An aspartate on a surface loop stands out at this site, an acidic point beside a stretch of exposed hydrophobic side chains. It belongs to the target, ribosomal protein L7Ae/L30e/S12e/Gadd45 from Thermohalobacteraceae, and the binder is an antibody Fv.

Target sequence: MKRIYSMLGLGRKAGFIETGGTACELSIKKKKCNLLIIAINASQNTKDKFMSLCKRYKIKYILFGDKELLGKSTGKESISIIAITDKQFTESLIKKLST

Starting Fv: VH: DVQLQESGPSLVKPSQTLSLTCSVTGDSVDDNFWSWIRKFPGNRLEYMGYVNFNGSTYYNPSLKSRISITRDTSKNQYYLDLNSVTTEDTATYYCANGELVYWGQGTLVTVSA VL: DIVLTQSPATLSVTPGNSVSLSCRASQSIHALLHWYQQKSHESPRLLIKFADERESGIPSRFSGSGSGTDFTLSINSVETEDFGMYFCQQIYNLPLTFGGGTKLEIK

This is the structural model for those sequences.
């Protein structure tokens, strides 16, 4: 059974995710982002900016995980936001989130 | 799948430290972040805080000076310490995973002289 | 802290009828609200996440709606096993906070 955090690590290695504010914002604006994951302890400014951006471009988002845990899962120290850019990988993540 | 079980004393005297253990099976304490929640008489739920895979923590500001959440990866357990308790800390205490999907069964702790 | 106000405090219903439970947030939380059921002597059970996404294994008679500050949990054709407490919970900001609950009881 795959856990969400393990799946994020696999997605990073496969090139299916973007991390960081600039890369995530660009992926949303270019309609490459299929799902945005925002850490529950992301700053208020980050949450407001990216939720507004996702609403404008009709991108699904969720709040999930802690910044340090998301970072560990994707090979970084700390990550506030993750954009999932592969459609089928997104479908797999959403399905697993519904268990 | 993931199971959590609280353990510890059911009665604590005022001014003492309330100490509880959460035993986790089906997941590793190193692979997630882990929460404590309590439910007061009268059905009010309060989020207390969490400990992360690496030992870093978040604490509800209402409890900041009194709460400590720690972990022991070798036992696959994490812990709640609440210092200087009063009768107002009487509640059912729950452990849960970070996303609050899997909850323990809860343990009632009464603070009484 | 974000305050969640649930109403009514108690809701009496005859099995087979439908009900709606209200949760209002003190500020916009977008769609970042979860609903839990808690029966006597049990731990909370997640029913609906992100306002309208039913958790796996939850009967289709449960549905959620709302965004911003006003949220509703609907139970179509209440069954006897549905009686108990219902709590909303926001996941927008730490500390996570819960509503005061609605007790669903038999009429």
């Amino acid at each position: 059974m795959k856990r969400i955090y393990s799946m994020l690590g696999l997605g990073r290695k496969a090139g299916f995710i973007e991390t960081g504010g600039t890369a995530c914002e660009l992926s949303i604006k270019k309609k490459k982002c299929n799902l945005l994951i925002i850490a529950i302890n992301a700053s208020q400014n980050t949450k407001d900016k990216f939720m507004s951006l996702c609403k404008r471009y009709k991108i699904k988002y969720i709040l999930f995980g802690d910044k340090e845990l998301l970072g560990k899962s994707t090979g970084k120290e700390s990550i506030s936001i993750i954009a999932i850019t592969d459609k089928q990988f997104t479908e797999s993540l959403i399905k697993k989130l519904s268990t | 799948d993931v199971q959590l079980q609280e353990s510890g004393p059911s009665l604590v005297k005022p001014s003492q430290t309330l100490s509880l253990t959460c035993s986790v099976t089906g997941d590793s304490v190193d692979d997630n972040f882990w929460s404590w929640i309590r439910k007061f008489p009268g059905n009010r739920l309060e989020y207390m805080g969490y400990v992360n895979f690496n030992g870093s923590t978040y604490y509800n500001p209402s409890l900041k000076s009194r709460i400590s959440i720690t972990r022991d990866t070798s036992k696959n357990q994490y812990y709640l310490d609440l210092n200087s308790v009063t009768t107002e800390d009487t509640a059912t205490y729950y452990c849960a995973n970070g996303e609050l999907v899997y909850w323990g069964q809860g343990t009632l702790v009464t603070v009484s002289a | 802290d974000i305050v969640l106000t649930q109403s009514p405090a108690t809701l009496s219903v005859t099995p087979g009828n439908s009900v709606s439970l209200s949760c209002r947030a003190s500020q916009s939380i977008h769609a970042l609200l979860h609903w839990y059921q808690q029966k006597s002597h049990e731990s909370p059970r997640l029913l609906i996440k992100f306002a309208d996404e039913r958790e796996s294994g939850i009967p289709s008679r449960f549905s959620g709606s709302g965004s911003g500050t006003d949220f509703t949990l609907s139970i179509n054709s209440v069954e006897t096993e549905d009686f108990g407490m219902y709590f909303c919970q926001q996941i927008y900001n730490l500390p996570l906070t819960f509503g005061g609950g609605t007790k669903l009881e038999i009429k």

That aspartate is Asp66. Binder residues carry a VH or VL label, unlabelled residues are the target's, and numbering is sequential along each chain, following no antibody scheme. Every structure and outcome here is computed, with nothing measured at the bench. Each trial mutates the template, meaning the best design so far.

The first trial puts arginine in place of VH Phe33, which lies against Ile40, Gly65, Asp66 and Leu69, and histidine in place of VL Glu55, which grazes Leu97, Ser98 and Thr99. If tested, the pair should come out far behind the template. No reliable pose emerges. A charge in the phenylalanine's largely nonpolar seat is the likelier culprit, though the mutations are not separated.

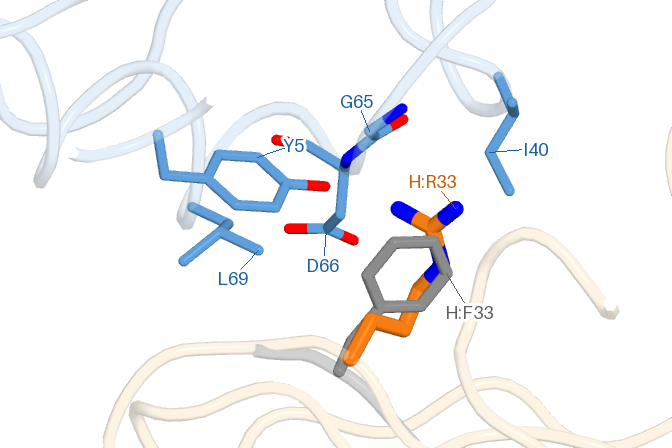
Arginine in place of VH Phe33, overlaid on the template's pose near Ile40, Asp66 and Leu69, with the old side chain gray, the new orange and target residues blue. Dashes in these pictures mark polar contacts in a single prediction; only those that persist from model to model count as bonds in the text.

Trial 2 has phenylalanine in place of VH Asn52, a hydrogen-bond partner of Asp66, and glycine in place of VL His30, which rests on Met51. Relative to the template, the predicted interaction is much weaker. The complex cannot be placed with confidence. Phenylalanine offers the carboxylate no donor, and glycine leaves nothing to cover the methionine, so either could be responsible.

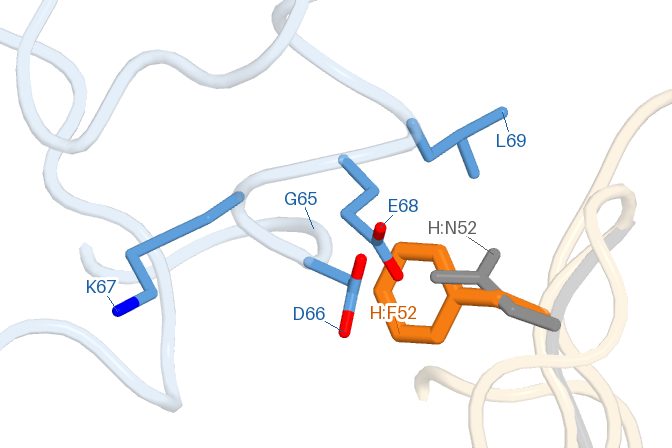
Phenylalanine in place of VH Asn52, overlaid on the template's pose beside Asp66 and Glu68.

Next comes histidine in place of VH Tyr50, which also bonds to Asp66, with alanine in place of VL Tyr92. The latter tyrosine hydrogen-bonds to Gln44 and Asp48, leans on Gln44 and Met51, and has a backbone bond to Lys47. Engineered into the template, these mutations loosen predicted binding greatly. The pose is uncertain, perhaps because both shorter side chains fall short of their partners.

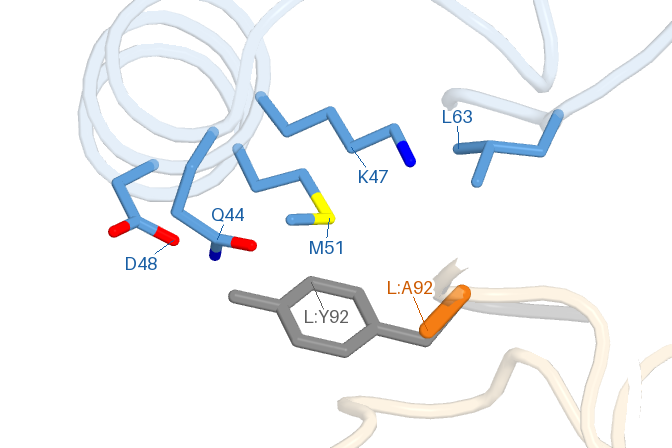
Alanine in place of VL Tyr92, overlaid on the template's pose with Gln44, Lys47, Asp48 and Met51.

Trial 4 takes isoleucine in place of VL Phe50, which covers Ile62, and tyrosine in place of VL Leu94, which sits against Ile40 and Asn41. This variant should finish well behind the template. Without a dependable pose I can only suspect shape, since one site loses a flat ring and the other must accommodate one.

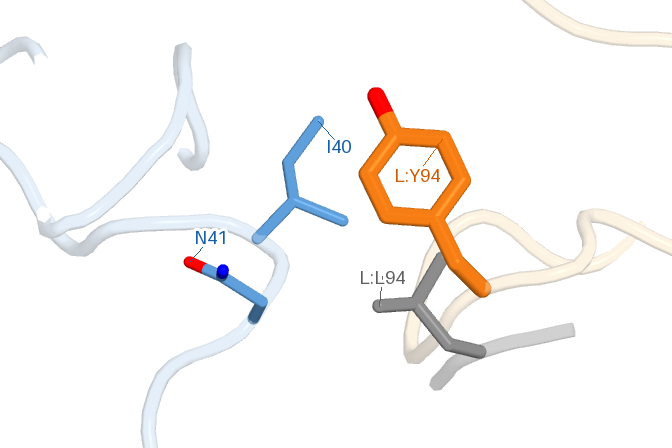
Tyrosine in place of VL Leu94, near Ile40 and Asn41.

Trial 5 combines tyrosine in place of VH Phe33, over Ile40 and Leu69, serine in place of VH Tyr50, at Asp66, and threonine in place of VL Ser56, whose backbone bonds to that of Ser98. The modelled interaction is far weaker, and no convincing arrangement appears. Serine keeps a hydroxyl but lacks tyrosine's reach, which is one possible cause among the three changes.

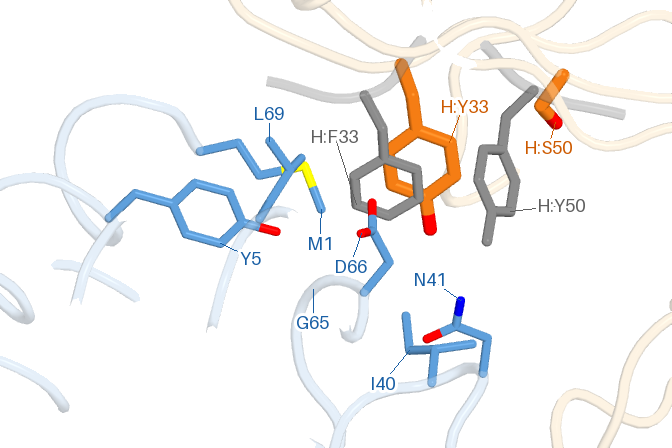
Tyrosine in place of VH Phe33 and serine in place of VH Tyr50, around Ile40, Asp66 and Leu69.

In trial 6 we have leucine in place of VH Asp30, whose backbone bonds to Lys72, and valine in place of VL Leu94, the neighbour of Ile40 and Asn41. Together they loosen predicted binding sharply. The backbone bond survives, and VH Asp27 picks up Lys2, but the valine makes no lasting contact. VL Ile91 also leaves Ile40, and VH Asn52 no longer nestles against Asp66. The shorter side chain may be unsettling its surroundings.

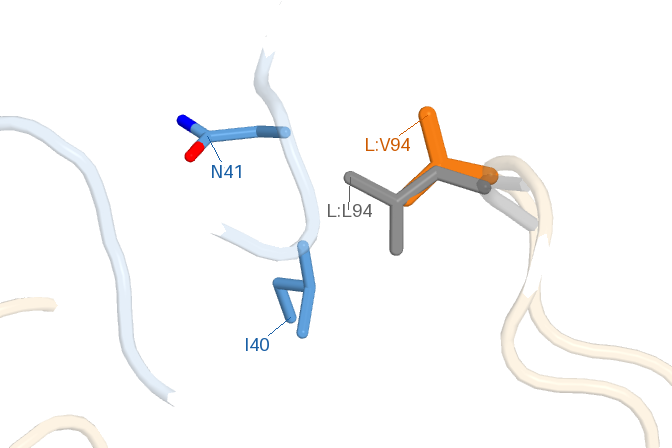
Valine in place of VL Leu94, with Ile40 and Asn41.

Trial 7 stays within VH: glutamate in place of VH Asp31, which pairs with Arg3 and Lys72; glycine in place of VH Asn52, at Asp66; and isoleucine in place of VH Glu99, which bonds to Tyr5 and touches Phe64. If tested, it should trail the template by a wide margin. There is no trustworthy pose, and the loss of polar side chains facing Asp66 and Tyr5 is a plausible reason.

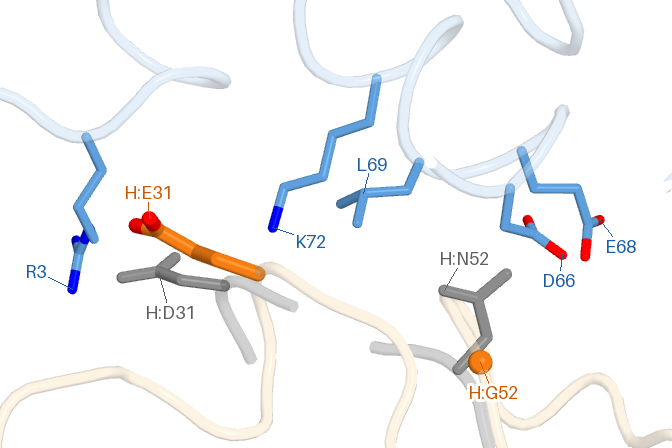
Glutamate in place of VH Asp31 and glycine in place of VH Asn52, overlaid on the template's pose near Arg3, Asp66 and Lys72.

Trial 8 is simply proline in place of VL Tyr92, the residue spanning Gln44, Lys47, Asp48 and Met51. The predicted interaction becomes much weaker, with no settled pose. Here the position is isolated. Proline removes both ring and hydroxyl and constrains the CDR-L3 backbone, and any of those effects could explain the result.

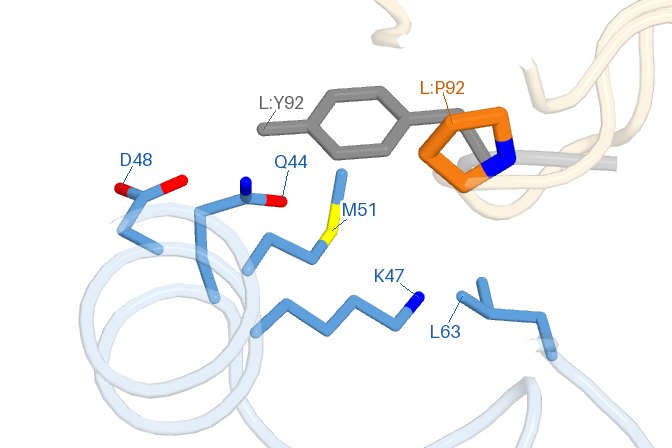
Proline in place of VL Tyr92, facing Gln44, Lys47, Asp48 and Met51.

Trial 9 brings leucine in place of VH Gly26, which just brushes Arg3, and threonine in place of VH Asn52, the partner of Asp66. These mutations tighten predicted binding, and both pass into the template. Threonine keeps the hydrogen bond and close fit with Asp66, and VH Asn54 gains a bond to Glu68, while VL Tyr92 eases away from Gln44. The leucine has no persistent contact. A small donor seems to suit CDR-H2, but neither mutation can take the credit alone.

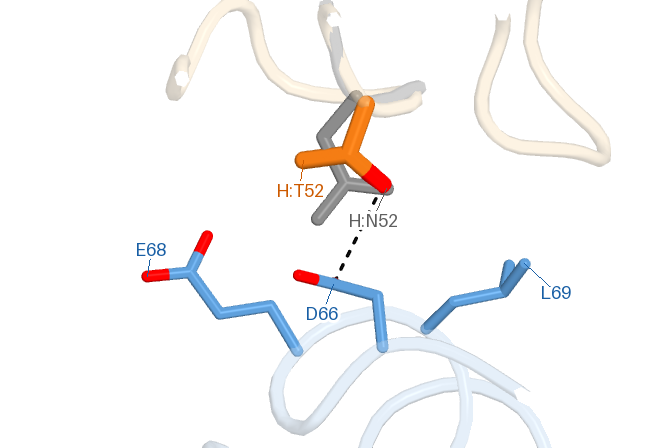
Threonine in place of VH Asn52, beside Asp66, Glu68 and Leu69.

Trial 10 tries aspartate in place of VH Phe53, which lies across Glu68, Leu69 and Lys72, and alanine in place of VH Ser56, a donor to Glu68. It should come out far behind the template. The aspartate finds no stable partner, the alanine only skims Asp66 and Glu68, and the pose moves. VL Tyr92 settles back on Gln44, but VH Asp30, VH Thr52 and VH Asn54 lose their hydrogen bonds. Trading a ring for negative charge beside an acidic patch probably contributes.

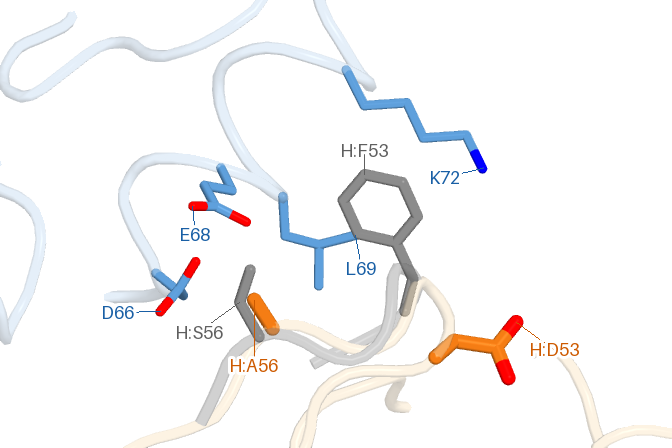
Aspartate in place of VH Phe53 and alanine in place of VH Ser56, near Asp66, Glu68, Leu69 and Lys72.

Trial 11 pairs isoleucine in place of VL Phe50, over Ile62, with aspartate in place of VL Glu55, at the fringe of Leu97, Ser98 and Thr99. The computed interaction is much weaker. Neither new residue holds a contact, and VL Asn93 loses its bond to Lys47. Both variants carrying this isoleucine fare badly, which suggests the ring matters without proving it.

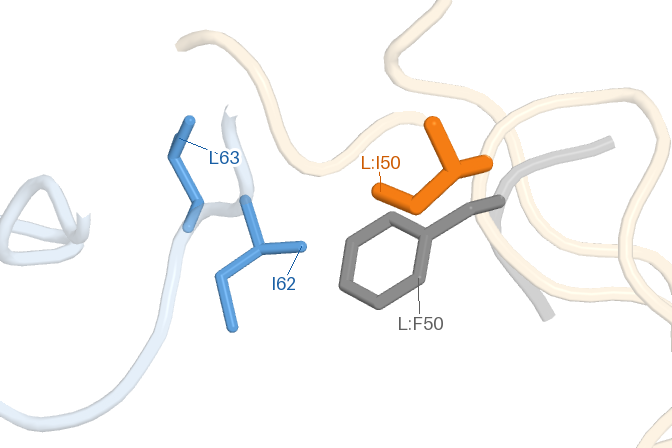
Isoleucine in place of VL Phe50, with Ile62 and Leu63.

Trial 12 has aspartate in place of VH Asn32, which lightly touches Tyr5 and Leu69; valine in place of VL Leu32, on Met51 and Leu63; and threonine in place of VL Asn93, which bonds to Gln44 and Lys47. The set tightens predicted binding, and all three are carried forward. The aspartate and valine keep their predecessors' contacts, while the threonine bonds only to Gln44. VH Phe33 now presses on Leu69, VL Phe50 on Leu63 and VL Tyr92 on Gln44, although VH Tyr50 sits less snugly on Asp66. The gain may come from these rings reseating.

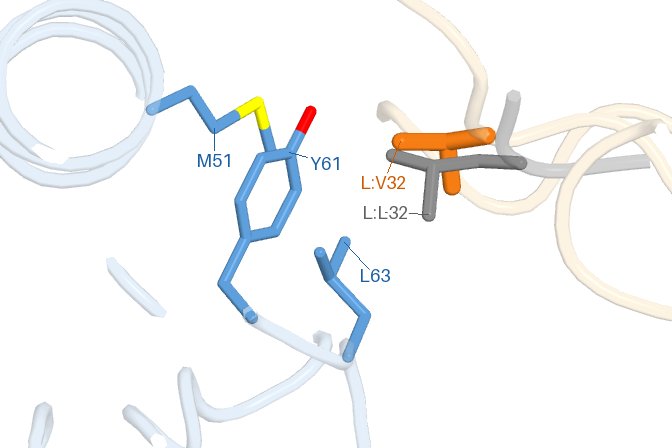
Valine in place of VL Leu32, among Met51, Tyr61 and Leu63.

Trial 13 puts serine in place of VH Thr52, which bonds to Asp66, and leucine back in place of VL Val32, on Met51 and Leu63. If tested, it should come out about level with the template, which is retained. Serine keeps the bond, and leucine additionally reaches Tyr61. Both positions appear to accept close chemical relatives.

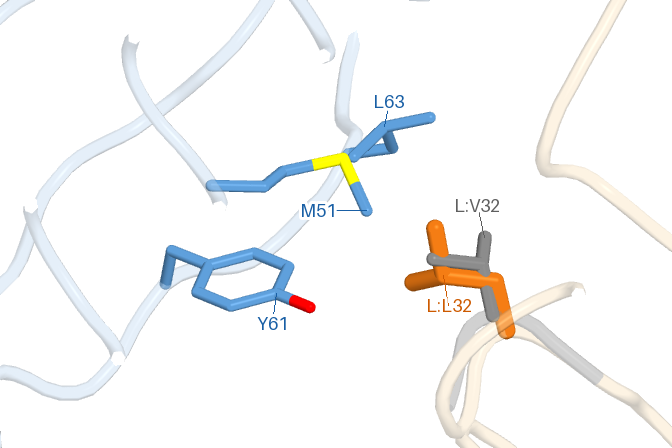
Leucine in place of VL Val32, among Met51, Tyr61 and Leu63.

Trial 14 is methionine in place of VL Glu55, which has only glancing contact with Leu97 and Ser98. Relative to the template, it makes the predicted interaction stronger, and it is kept. Methionine lies against Ser98 and VL Ser56 now meets Thr99, while VH Phe33 slips off Leu69. A long, flexible, uncharged side chain probably fits the end of the target's chain better than a carboxylate does. That agrees with the poor showing of histidine and aspartate here, though each came with another mutation.

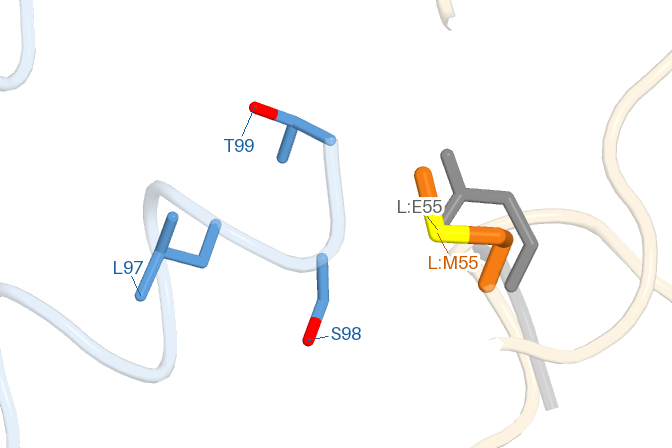
Methionine in place of VL Glu55, beside Leu97, Ser98 and Thr99.

Trial 15 introduces tryptophan in place of VH Asp31, whose backbone now bonds to Arg3, and glutamate in place of VH Asp32, loosely near Arg3, Tyr5 and Leu69. The pair loosens predicted binding. Glutamate forms a salt bridge with Arg3, but tryptophan merely grazes Tyr5, Ser6, Leu69 and Lys72, and the backbone bond is gone. The new ion pair may not repay the cost of a large, poorly seated ring.

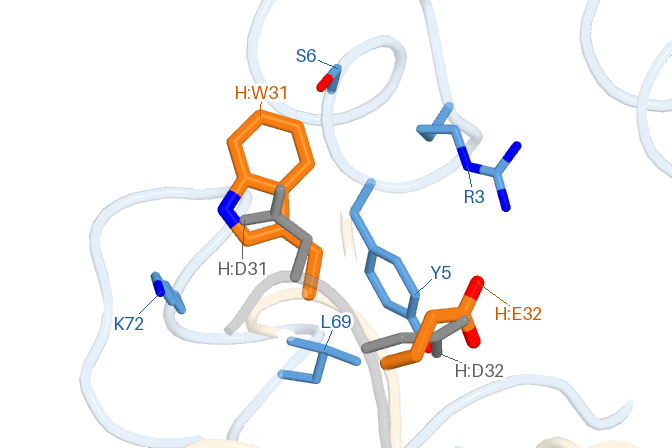
Tryptophan in place of VH Asp31 and glutamate in place of VH Asp32, near Arg3, Tyr5 and Lys72.

Trial 16 has asparagine back in place of VH Thr52, currently resting against Asp66, and arginine in place of VH Ser56, which bonds to Glu68. It should finish roughly even with the template, so nothing is adopted. Asparagine hydrogen-bonds to Asp66 and arginine forms a salt bridge with Glu68. Exposed ion pairs often gain little over a hydrogen bond, because water competes for both charges.

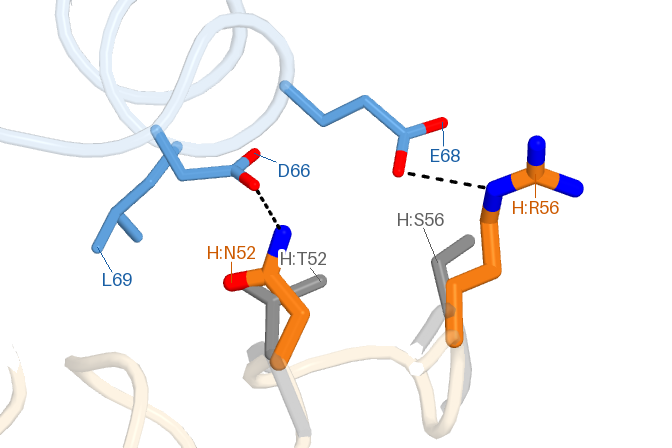
Asparagine in place of VH Thr52 and arginine in place of VH Ser56, facing Asp66 and Glu68.

Trial 17 tests valine in place of VL Leu94 on its own, at the contact with Ile40 and Asn41. The predicted interaction is far weaker, and the pose is no longer dependable. Losing one methylene is enough, so this mutation could account for trial 6. Since tyrosine also appeared in a poor variant, I infer that leucine's particular length and shape matter.

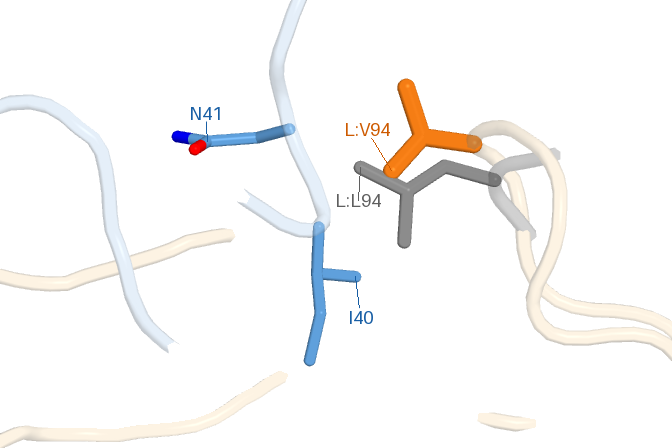
Valine in place of VL Leu94, next to Ile40 and Asn41.

Trial 18 combines glutamine in place of VH Asp30, whose backbone bonds to Lys72; leucine in place of VH Phe33, on Gly65 and Asp66; and glutamine in place of VL Ser56, which has a backbone bond to Ser98 and touches Thr99. These mutations loosen predicted binding. Leucine keeps the ring's contacts, but neither glutamine keeps its backbone bond. VH Tyr50 gives up Asn41, and VH Glu99 its bonds to Tyr5 and Gly65. New contacts from VH Tyr50 to Ile40, and from VL His30 and VL Tyr92 to Asp48, apparently do not compensate.

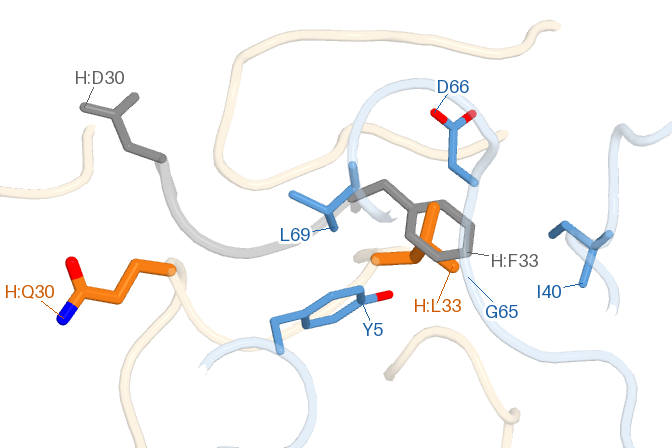
Leucine in place of VH Phe33 and glutamine in place of VH Asp30, near Gly65, Asp66 and Leu69.

The best design is therefore that of trial 14, carrying VH Leu26, VH Asp32, VH Thr52, VL Val32, VL Met55 and VL Thr93. It is predicted to bind far better than the start, with a confidently modelled interface.

Final Fv: VH: DVQLQESGPSLVKPSQTLSLTCSVTLDSVDDDFWSWIRKFPGNRLEYMGYVTFNGSTYYNPSLKSRISITRDTSKNQYYLDLNSVTTEDTATYYCANGELVYWGQGTLVTVSA VL: DIVLTQSPATLSVTPGNSVSLSCRASQSIHAVLHWYQQKSHESPRLLIKFADERMSGIPSRFSGSGSGTDFTLSINSVETEDFGMYFCQQIYTLPLTFGGGTKLEIK

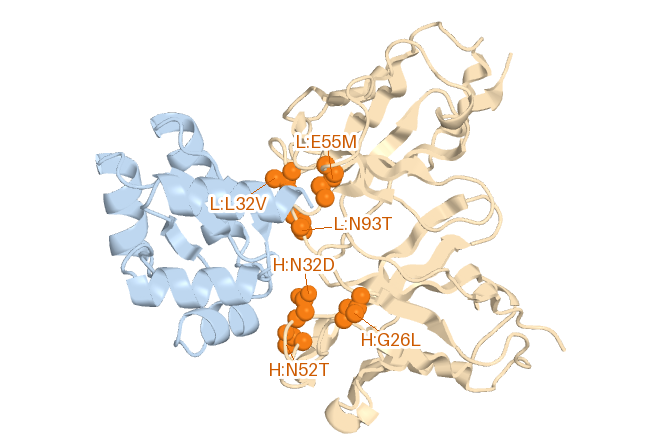
The final complex, with the target pale blue, the binder pale orange and side chains that differ from the start as orange spheres.

For this target, the predictions favor hydrogen-bond donors around Asp66 and Glu68: VH Tyr50, a small polar residue at VH 52, and serine or arginine at VH 56. They favor keeping the rings of VH Phe33 and VH Phe53 over the surface from Gly65 to Lys72, acidic CDR-H1 residues toward Arg3, and VH Glu99 at Tyr5, although the evidence here comes from combined mutations.

The clearest preferences are in VL, where single mutations support VL Tyr92 across Gln44 to Met51, VL Leu94 at Ile40, and methionine at VL 55 against Ser98. VL Phe50 and valine or leucine at VL 32 cover the hydrophobic strand at Ile62 and Leu63. The predictions argue against shortening VL Leu94, putting proline at VL 92, swapping the contact rings for charged residues, or disturbing the backbone bonds to Arg3, Lys72 and Ser98. An added salt bridge alone is no sign of a better design.